# Mutating a minibinder against a Periweissella dehydratase

The target is a 3-hydroxyacyl-[acyl-carrier-protein] dehydratase from Periweissella: MSDEVILDSVAIQKILPHRYPMLMIDQVVGLEPGVSCTAIKNVSVNEEIFVGHFPGDPVLPGAFVIEALAQTGAVALLSMPEFEGKTAYFGGIKTAKFRKMSKPGTQLRLEVTLDKIRGNIGQGKGIAYIGTKKAVDAELTFVIG

The starting design is a 90-residue minibinder: SSGVNFMKSGVEFLRERHKFFEKAVEEGIKDAEDFEMVMDNHLDLMEVIIRELAKNEEAREQMEKIYEEAKKLLKERLKKLKEEEEKANQ

Folding the sequences together gives this model.
């Protein structure tokens, strides 16, 4: 897998409105506008969620991995010229499978492929990997506004 | 200790998630079938959040209350959209 950074955190913030503590992705390492995006999240001990989830046993909630997948998909959508200047809101999911826990020190590879874009509604499939193993996968829905 | 349970709790995350959803659909979806599909997917996401982030029964009860109110309001909006579509087709 290529380690080349296509978008660093500053460049991502020019596309996504998310900021600390809701910006979940660190780097984009693969991008085909309107088609797919691959992003990296490094799970750090310093994340605020670990104060409460769980004391003495930090685990990144699966729902936050889902949010990271959504932000990855939003990059693919908002990189399209016709959506420049818009926001991609994470509208929901059809399914979600939670297979492996993510703890501080884990690097998540987030891969989202867009299945269809109809009007202002986008749909895609996301998979979060730890190494070669799937940690979370879900079907994602976006509303572009 | 301030903000620990509220800023990182499932209750706060769920509330903010729904707030963003409401903003996204406020002006953007006029087709009742599209709204229903997006609404159902959003409610499914809220259920996942409750399952993943409810740390105890008290938190679960709070999150379920947020979910039920959100569901009620979204279904009311869906009903209004269907009525507007029926009037437009007459």
């Amino acid at each position: 897998m290529s380690d080349e950074v296509i978008l660093d955190s500053v460049a991502i913030q020019k596309i996504l409105p998310h900021r600390y503590p809701m910006l979940m992705i660190d780097q984009v390492v693969g991008l085909e506008p309107g088609v797919s995006c691959t992003a990296i999240k490094n799970v750090s001990v310093n994340e605020e969620i670990f104060v409460g989830h769980f004391p003495g046993d930090p685990v990144l909630p699966g729902a936050f991995v889902i949010e990271a997948l959504a932000q990855t998909g939003a990059v693919a959508l908002l990189s399209m010229p016709e959506f420049e200047g818009k926001t991609a809101y994470f509208g929901g999911i059809k399914t979600a499978k939670f297979r492996k826990m993510s703890k501080p020190g884990t690097q998540l590879r987030l891969e989202v492929t867009l299945d269809k874009i109809r009007g202002n509604i986008g749909q895609g499939k996301g998979i979060a990997y730890i190494g070669t193993k799937k940690a979370v996968d879900a079907e994602l829905t976006f509303v572009i506004g | 200790s301030s903000g620990v349970n509220f800023m990182k709790s499932g209750v706060e995350f769920l509330r903010e998630r729904h707030k963003f959803f409401e903003k996204a659909v406020e002006e953007g979806i006029k087709d009742a079938e599209d709204f229903e599909m997006v609404m159902d997917n959003h409610l499914d996401l809220m259920e996942v959040i409750i399952r993943e982030l409810a740390k105890n029964e008290e938190a679960r009860e709070q999150m379920e209350k947020i979910y039920e109110e959100a569901k009620k309001l979204l279904k009311e909006r869906l009903k209004k959209l269907k009525e507007e579509e029926e009037k437009a087709n007459q």

The binder met the target mainly through two helices. Helix 1 lay across target M22, F64, E67 and Y89. Helix 2 ran from target R118 and I121, along the strand containing G91, G92 and I93, to P61 and A63.

All structures and binding outcomes here were computed, and none was measured in an assay. Each design was made from the running best, initially the starting design, and compared with it.

## Design 1: K8R and I29V

Binder K8, in a loop, only grazed target E48, while I29, in another loop, rested on target V143. The two mutations were predicted to spare affinity and were not kept. R8 formed a salt bridge with target E48, and V29 still reached V143. A new ion pair may be worth little when it competes with water.

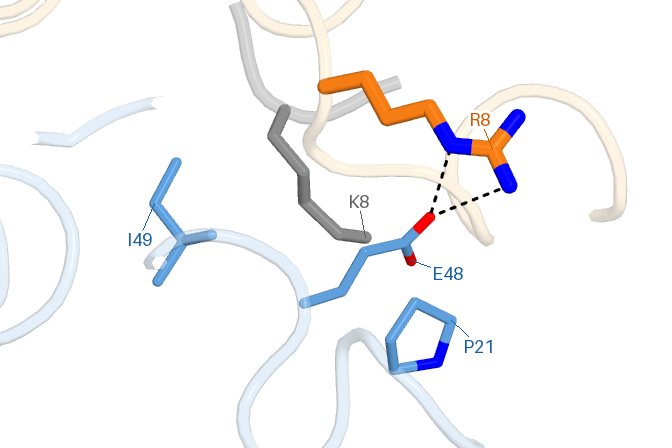
K8R near target P21, E48 and I49, with the old side chain in gray, the new one in orange and target residues in blue. Here and below, any dashes link polar atoms that lie close in one sampled model; the description keeps to bonds found in a majority of the models.

## Design 2: S2G

Binder S2, in the N-terminal loop, had no lasting contact with the target. Taken on its own, S2G appeared binding-neutral in the model and was dropped. Glycine made no steady contact either, so the interface probably had nothing to gain or lose.

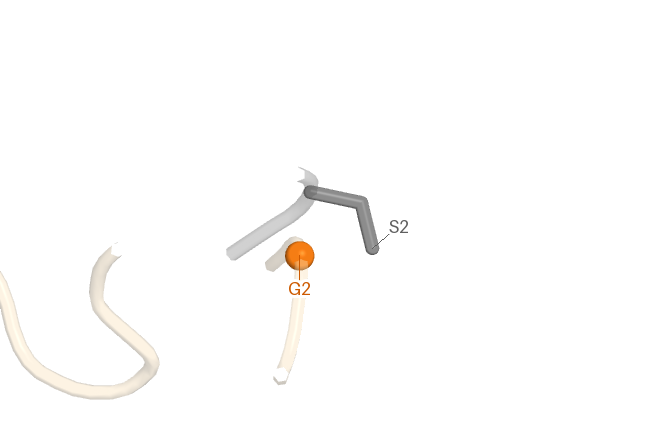
S2G, with no target residue close enough to draw.

## Design 3: D44K

Binder D44, on helix 2, brushed target I93 and K94. With D44K, the binder was expected to bind more tightly, and this became the running best. K44 lay against target K94 and hydrogen-bonded to its backbone. Pairing two lysines looks unpromising by charge, but the longer side chain could offer an amine to a backbone carbonyl, which may explain the gain.

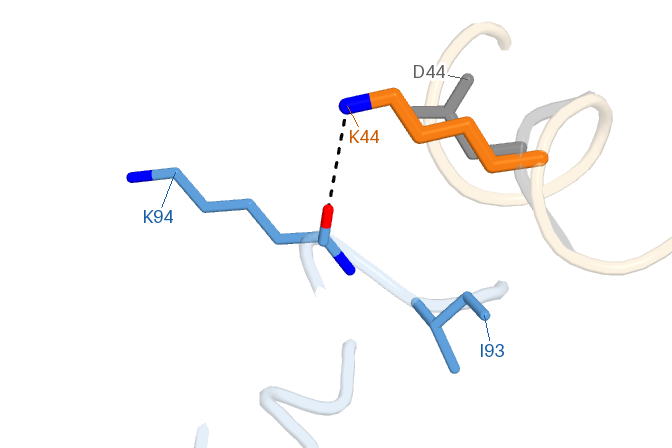
D44K beside target I93 and K94.

## Design 4: R17K and I29Y

Binder R17, on helix 1, formed a salt bridge with target E67, and I29 touched target I121 and V143. The predicted outcome was a complex of about the same stability, so neither mutation was kept. K17 preserved the bridge, suggesting that either positive side chain could serve. Y29 held on to target I121 but not V143.

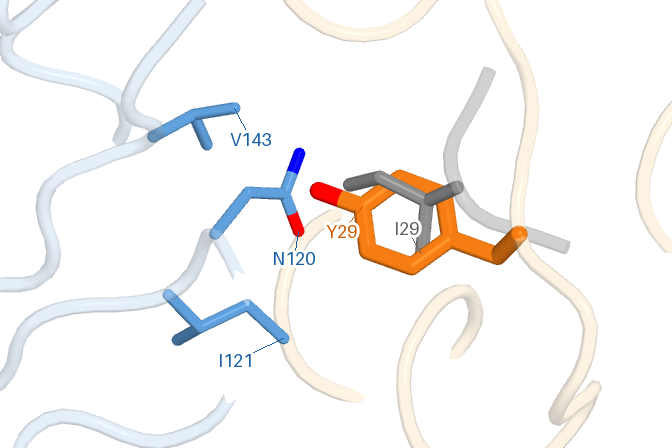
I29Y near target N120, I121 and V143.

## Design 5: A24Y and K44W

Binder A24, on helix 1, sat against target Y89 and V143, while K44 bonded to the backbone of target K94. The predicted consequence was greatly weakened binding, and the pair was discarded. Y24 touched only target Y89. W44 reached target I93, T95 and A96 but lacked the backbone bond. Binder F21, I29 and V38 also lost contacts, so the added bulk may have shifted the helices, though neither mutation could be blamed alone.

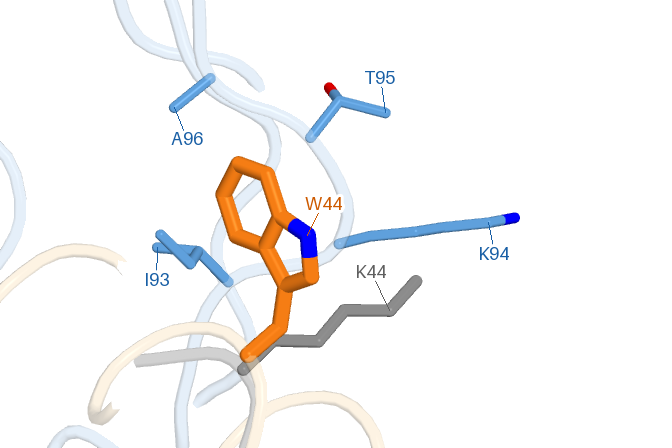
K44W beside target I93, K94, T95 and A96.

## Design 6: V4F

Binder V4, in the N-terminal loop, scarcely reached target E48. The V4F mutation was predicted to leave affinity about the same and was not retained. F4 merely skimmed target M22 and E48, apparently finding nowhere to bury its ring.

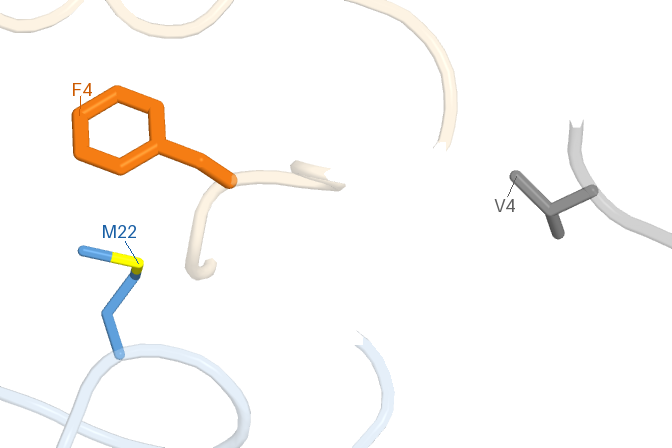
V4F near target M22, with the old binder laid onto the new pose.

## Design 7: F6M and D34Y

Binder F6, in the same loop, leaned on target I49. D34, on helix 2, formed a salt bridge with target R118 and touched I121. Taken together, the mutations appeared to disfavor binding strongly in the model and were rejected. M6 had no steady contact, and Y34 kept only target I121. Losing the charged partner of R118 was a plausible cause, but the loop change may have contributed.

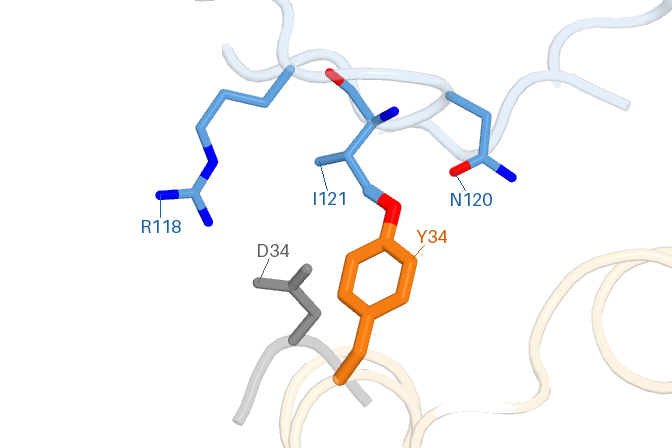
D34Y near target R118, N120 and I121.

## Design 8: N41M and E52N

On helix 2, binder N41 lay along target G92, I93 and K94, with a backbone-to-backbone hydrogen bond to I93 and another hydrogen bond to T141. Binder E52 bonded to the backbone of target G62 and touched A63.

With N41M and E52N, the binder was expected to bind less tightly, so the running best stood. N52 bonded to the backbones of target G62 and A63. M41 kept the strand contacts but lost the bond to target T141, and binder K44 lost its backbone bond. Those polar losses may have outweighed the gain at position 52.

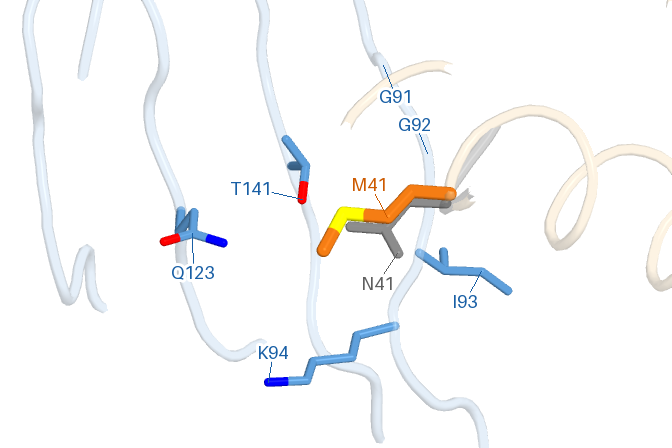
N41M among target G91, G92, I93, K94, Q123 and T141.

## Design 9: N41E and L53F

Binder N41 held the target strand and T141 as before, while L53, late in helix 2, touched target P61. The mutations were predicted to stabilize the complex, and both entered the running best. E41 reproduced the asparagine's contacts, including the T141 bond. F53 spread across target I49, H53 and P61. That broader aromatic packing was a likely contributor, although glutamate near target K94 might also have helped.

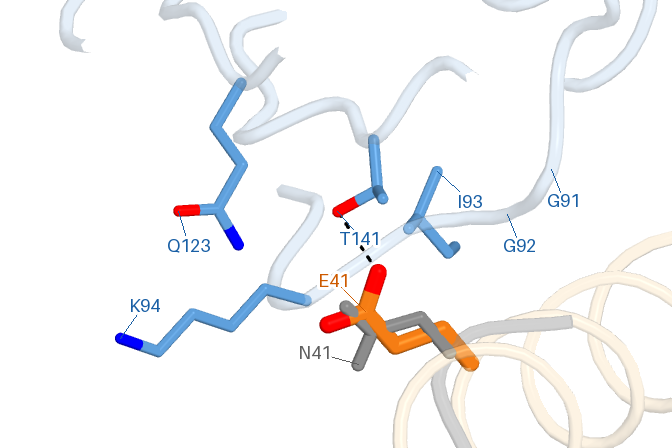
N41E among target G91, G92, I93, K94, Q123 and T141.

## Design 10: E41G

Binder E41 covered target G92, I93 and K94 and bonded to I93 and T141. The computed consequence of E41G was weakened binding, so glutamate stayed. G41 retained only the backbone bond to target I93. This single mutation suggested that the side chain mattered, although glycine can also loosen a helix.

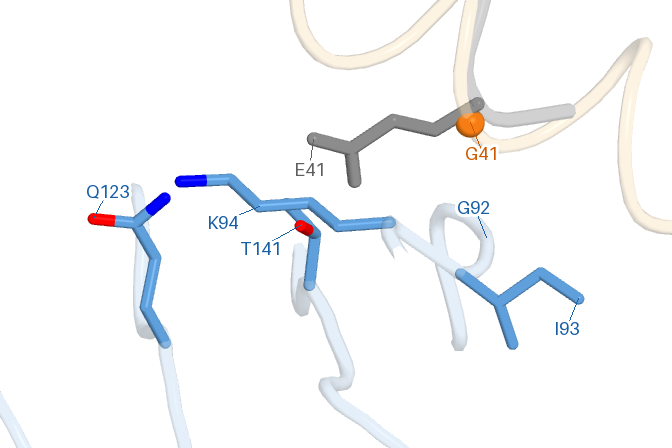
E41G near target G92, I93, K94, Q123 and T141.

## Design 11: K23N

Binder K23, on helix 1, rested against target Y89. The K23N mutation was predicted to spare affinity and was not adopted. N23 made no steady contact, and the bridge from binder R17 to target E67 disappeared. Binder V25 and E52 gained contacts, but these did not clearly explain why the losses were tolerated.

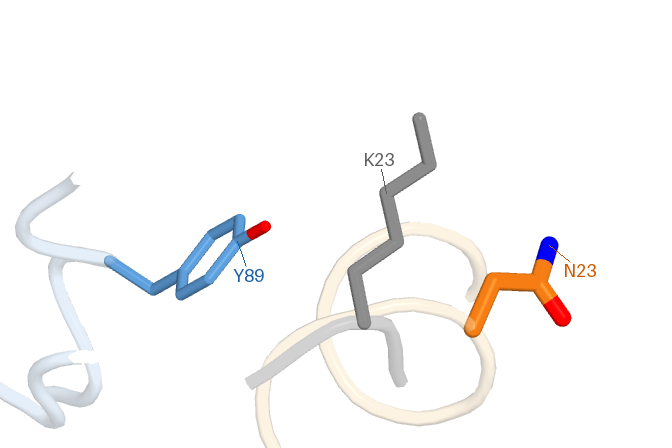
K23N beside target Y89.

## Design 12: F20E and L45F

Binder F20, on helix 1, grazed target M22 and Y89, while L45, on helix 2, nestled against target F90 and I93. Taken together, the mutations appeared to favor binding in the model, giving a new running best. F45 kept both contacts and added target A63 and I66, whereas E20 hardly reached Y89. Better filling of this hydrophobic patch was the likelier explanation, though L45F was not tried alone.

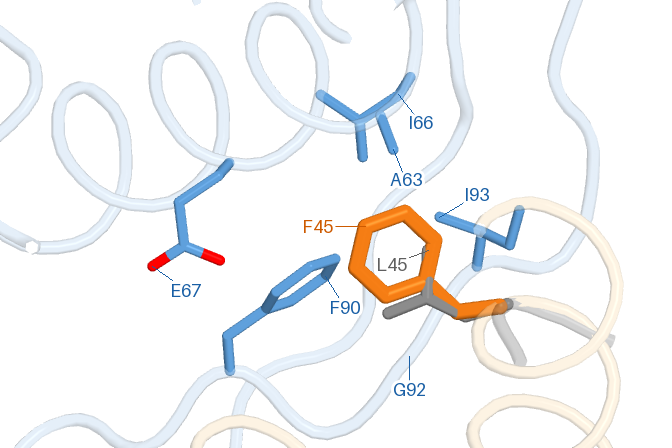
L45F among target A63, I66, E67, F90, G92 and I93.

## Design 13: E52Q

Binder E52 touched target P61 and bonded to the G62 backbone, while its own backbone bonded to target H53. With E52Q, the binder was expected to bind about as tightly, and glutamate remained. Q52 kept both bonds, added one to the backbone of target A63, and rested on G62 instead of P61. A negative charge seemed unnecessary here.

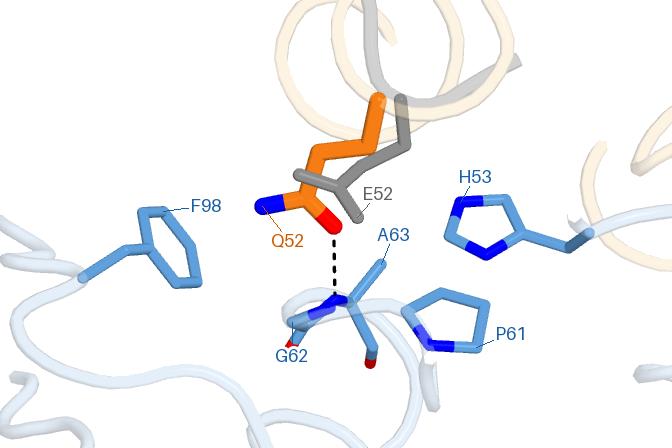
E52Q near target H53, P61, G62, A63 and F98.

## Design 14: I29V

Binder I29 lay against target V143. The modelled outcome of I29V, this time alone, was an essentially unchanged complex, so it was set aside. Valine kept the contact, suggesting that isoleucine's extra carbon added little.

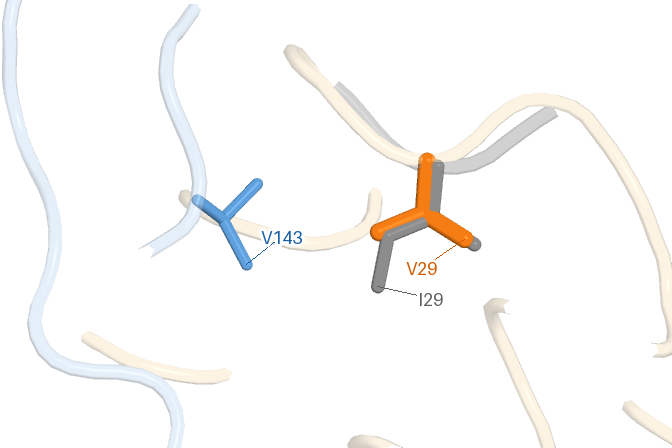
I29V beside target V143.

## Design 15: F6Y

In the running best, binder F6 only brushed target E48. The predicted consequence of F6Y was preserved binding, and the mutation was not carried forward. Y6 was just as peripheral, and its hydroxyl apparently found no steady partner.

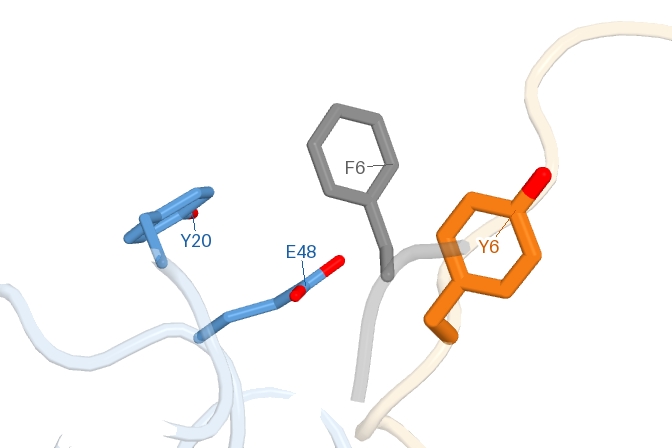
F6Y near target Y20 and E48.

## Design 16: E27A

Binder E27, on helix 1, hydrogen-bonded to target Y89 and touched both Y89 and G145. The E27A mutation was predicted to make little difference to affinity and was not kept. Alanine still touched both residues, so the missing hydrogen bond probably contributed little.

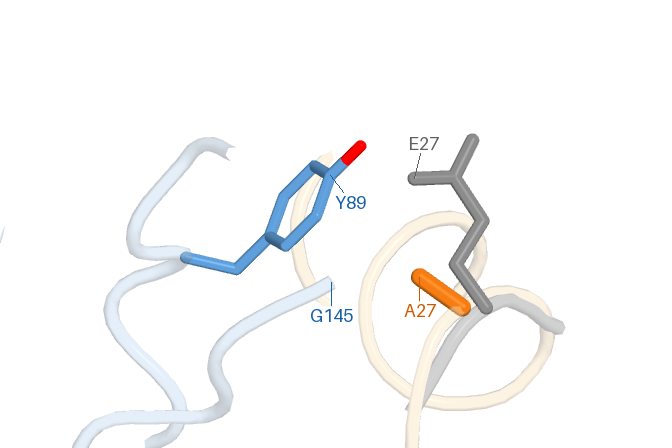
E27A beside target Y89 and G145.

## Design 17: F21S and K23V

On helix 1, binder F21 skimmed target G91, and K23 leaned on target Y89. Taken together, the mutations appeared to disfavor binding in the model and were discarded. S21 bonded to the backbone of target F90, but V23 had no steady contact, and binder A24 and E27 lost contacts too. Since K23N had been tolerated, removing the F21 ring may have unsettled the helix, though valine could share responsibility.

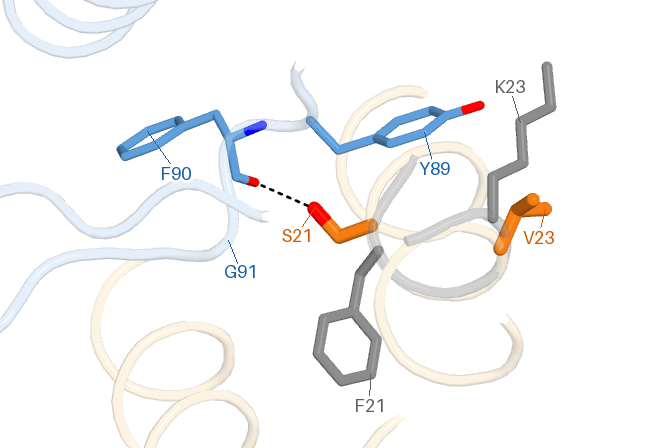
F21S and K23V near target Y89, F90 and G91.

## The final design

Design 12 was the overall best, carrying F20E, N41E, D44K, L45F and L53F: SSGVNFMKSGVEFLRERHKEFEKAVEEGIKDAEDFEMVMDEHLKFMEVIIREFAKNEEAREQMEKIYEEAKKLLKERLKKLKEEEEKANQ

It was predicted to bind far better than the starting design, and its interface was modelled with confidence.

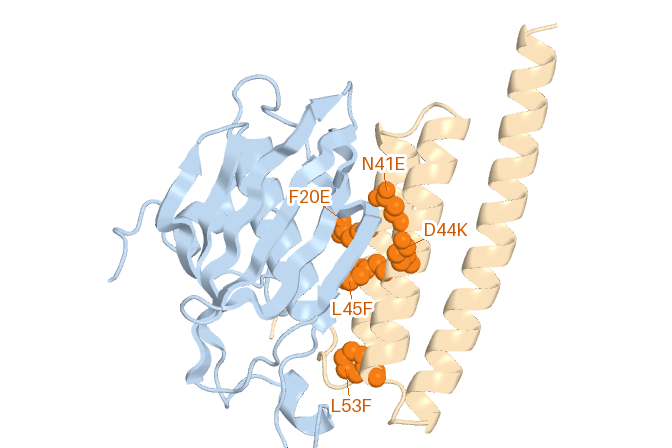
The final complex, with the target in pale blue, the binder in pale orange and side chains that differ from the start as orange spheres.

## What this target wants from a binder

The predictions favored a helix 2 that combined polar contacts with aromatic packing. Binder position 41 suited a polar side chain, such as glutamate, able to cover target G92 to K94 and bond to T141. Position 44 suited a lysine reaching the target K94 backbone. Phenylalanine at 45 covered target A63, I66, F90 and I93, and at 53 it covered target I49, H53 and P61, although each arrived with a second mutation.

The best model also retained binder D34 opposite target R118, R17 beside target E67, F13 against target M22 and F64, and a small A24 against target Y89 and V143. The changes tried at binder positions 2, 4, 27 and 29 offered no predicted benefit.

The predictions argued against glycine at 41 and against the pairs A24Y with K44W, F6M with D34Y, N41M with E52N, and F21S with K23V. Overall, they favored aromatic rings on the target's hydrophobic patches and polar side chains wherever it offered a charge, a hydroxyl or exposed backbone.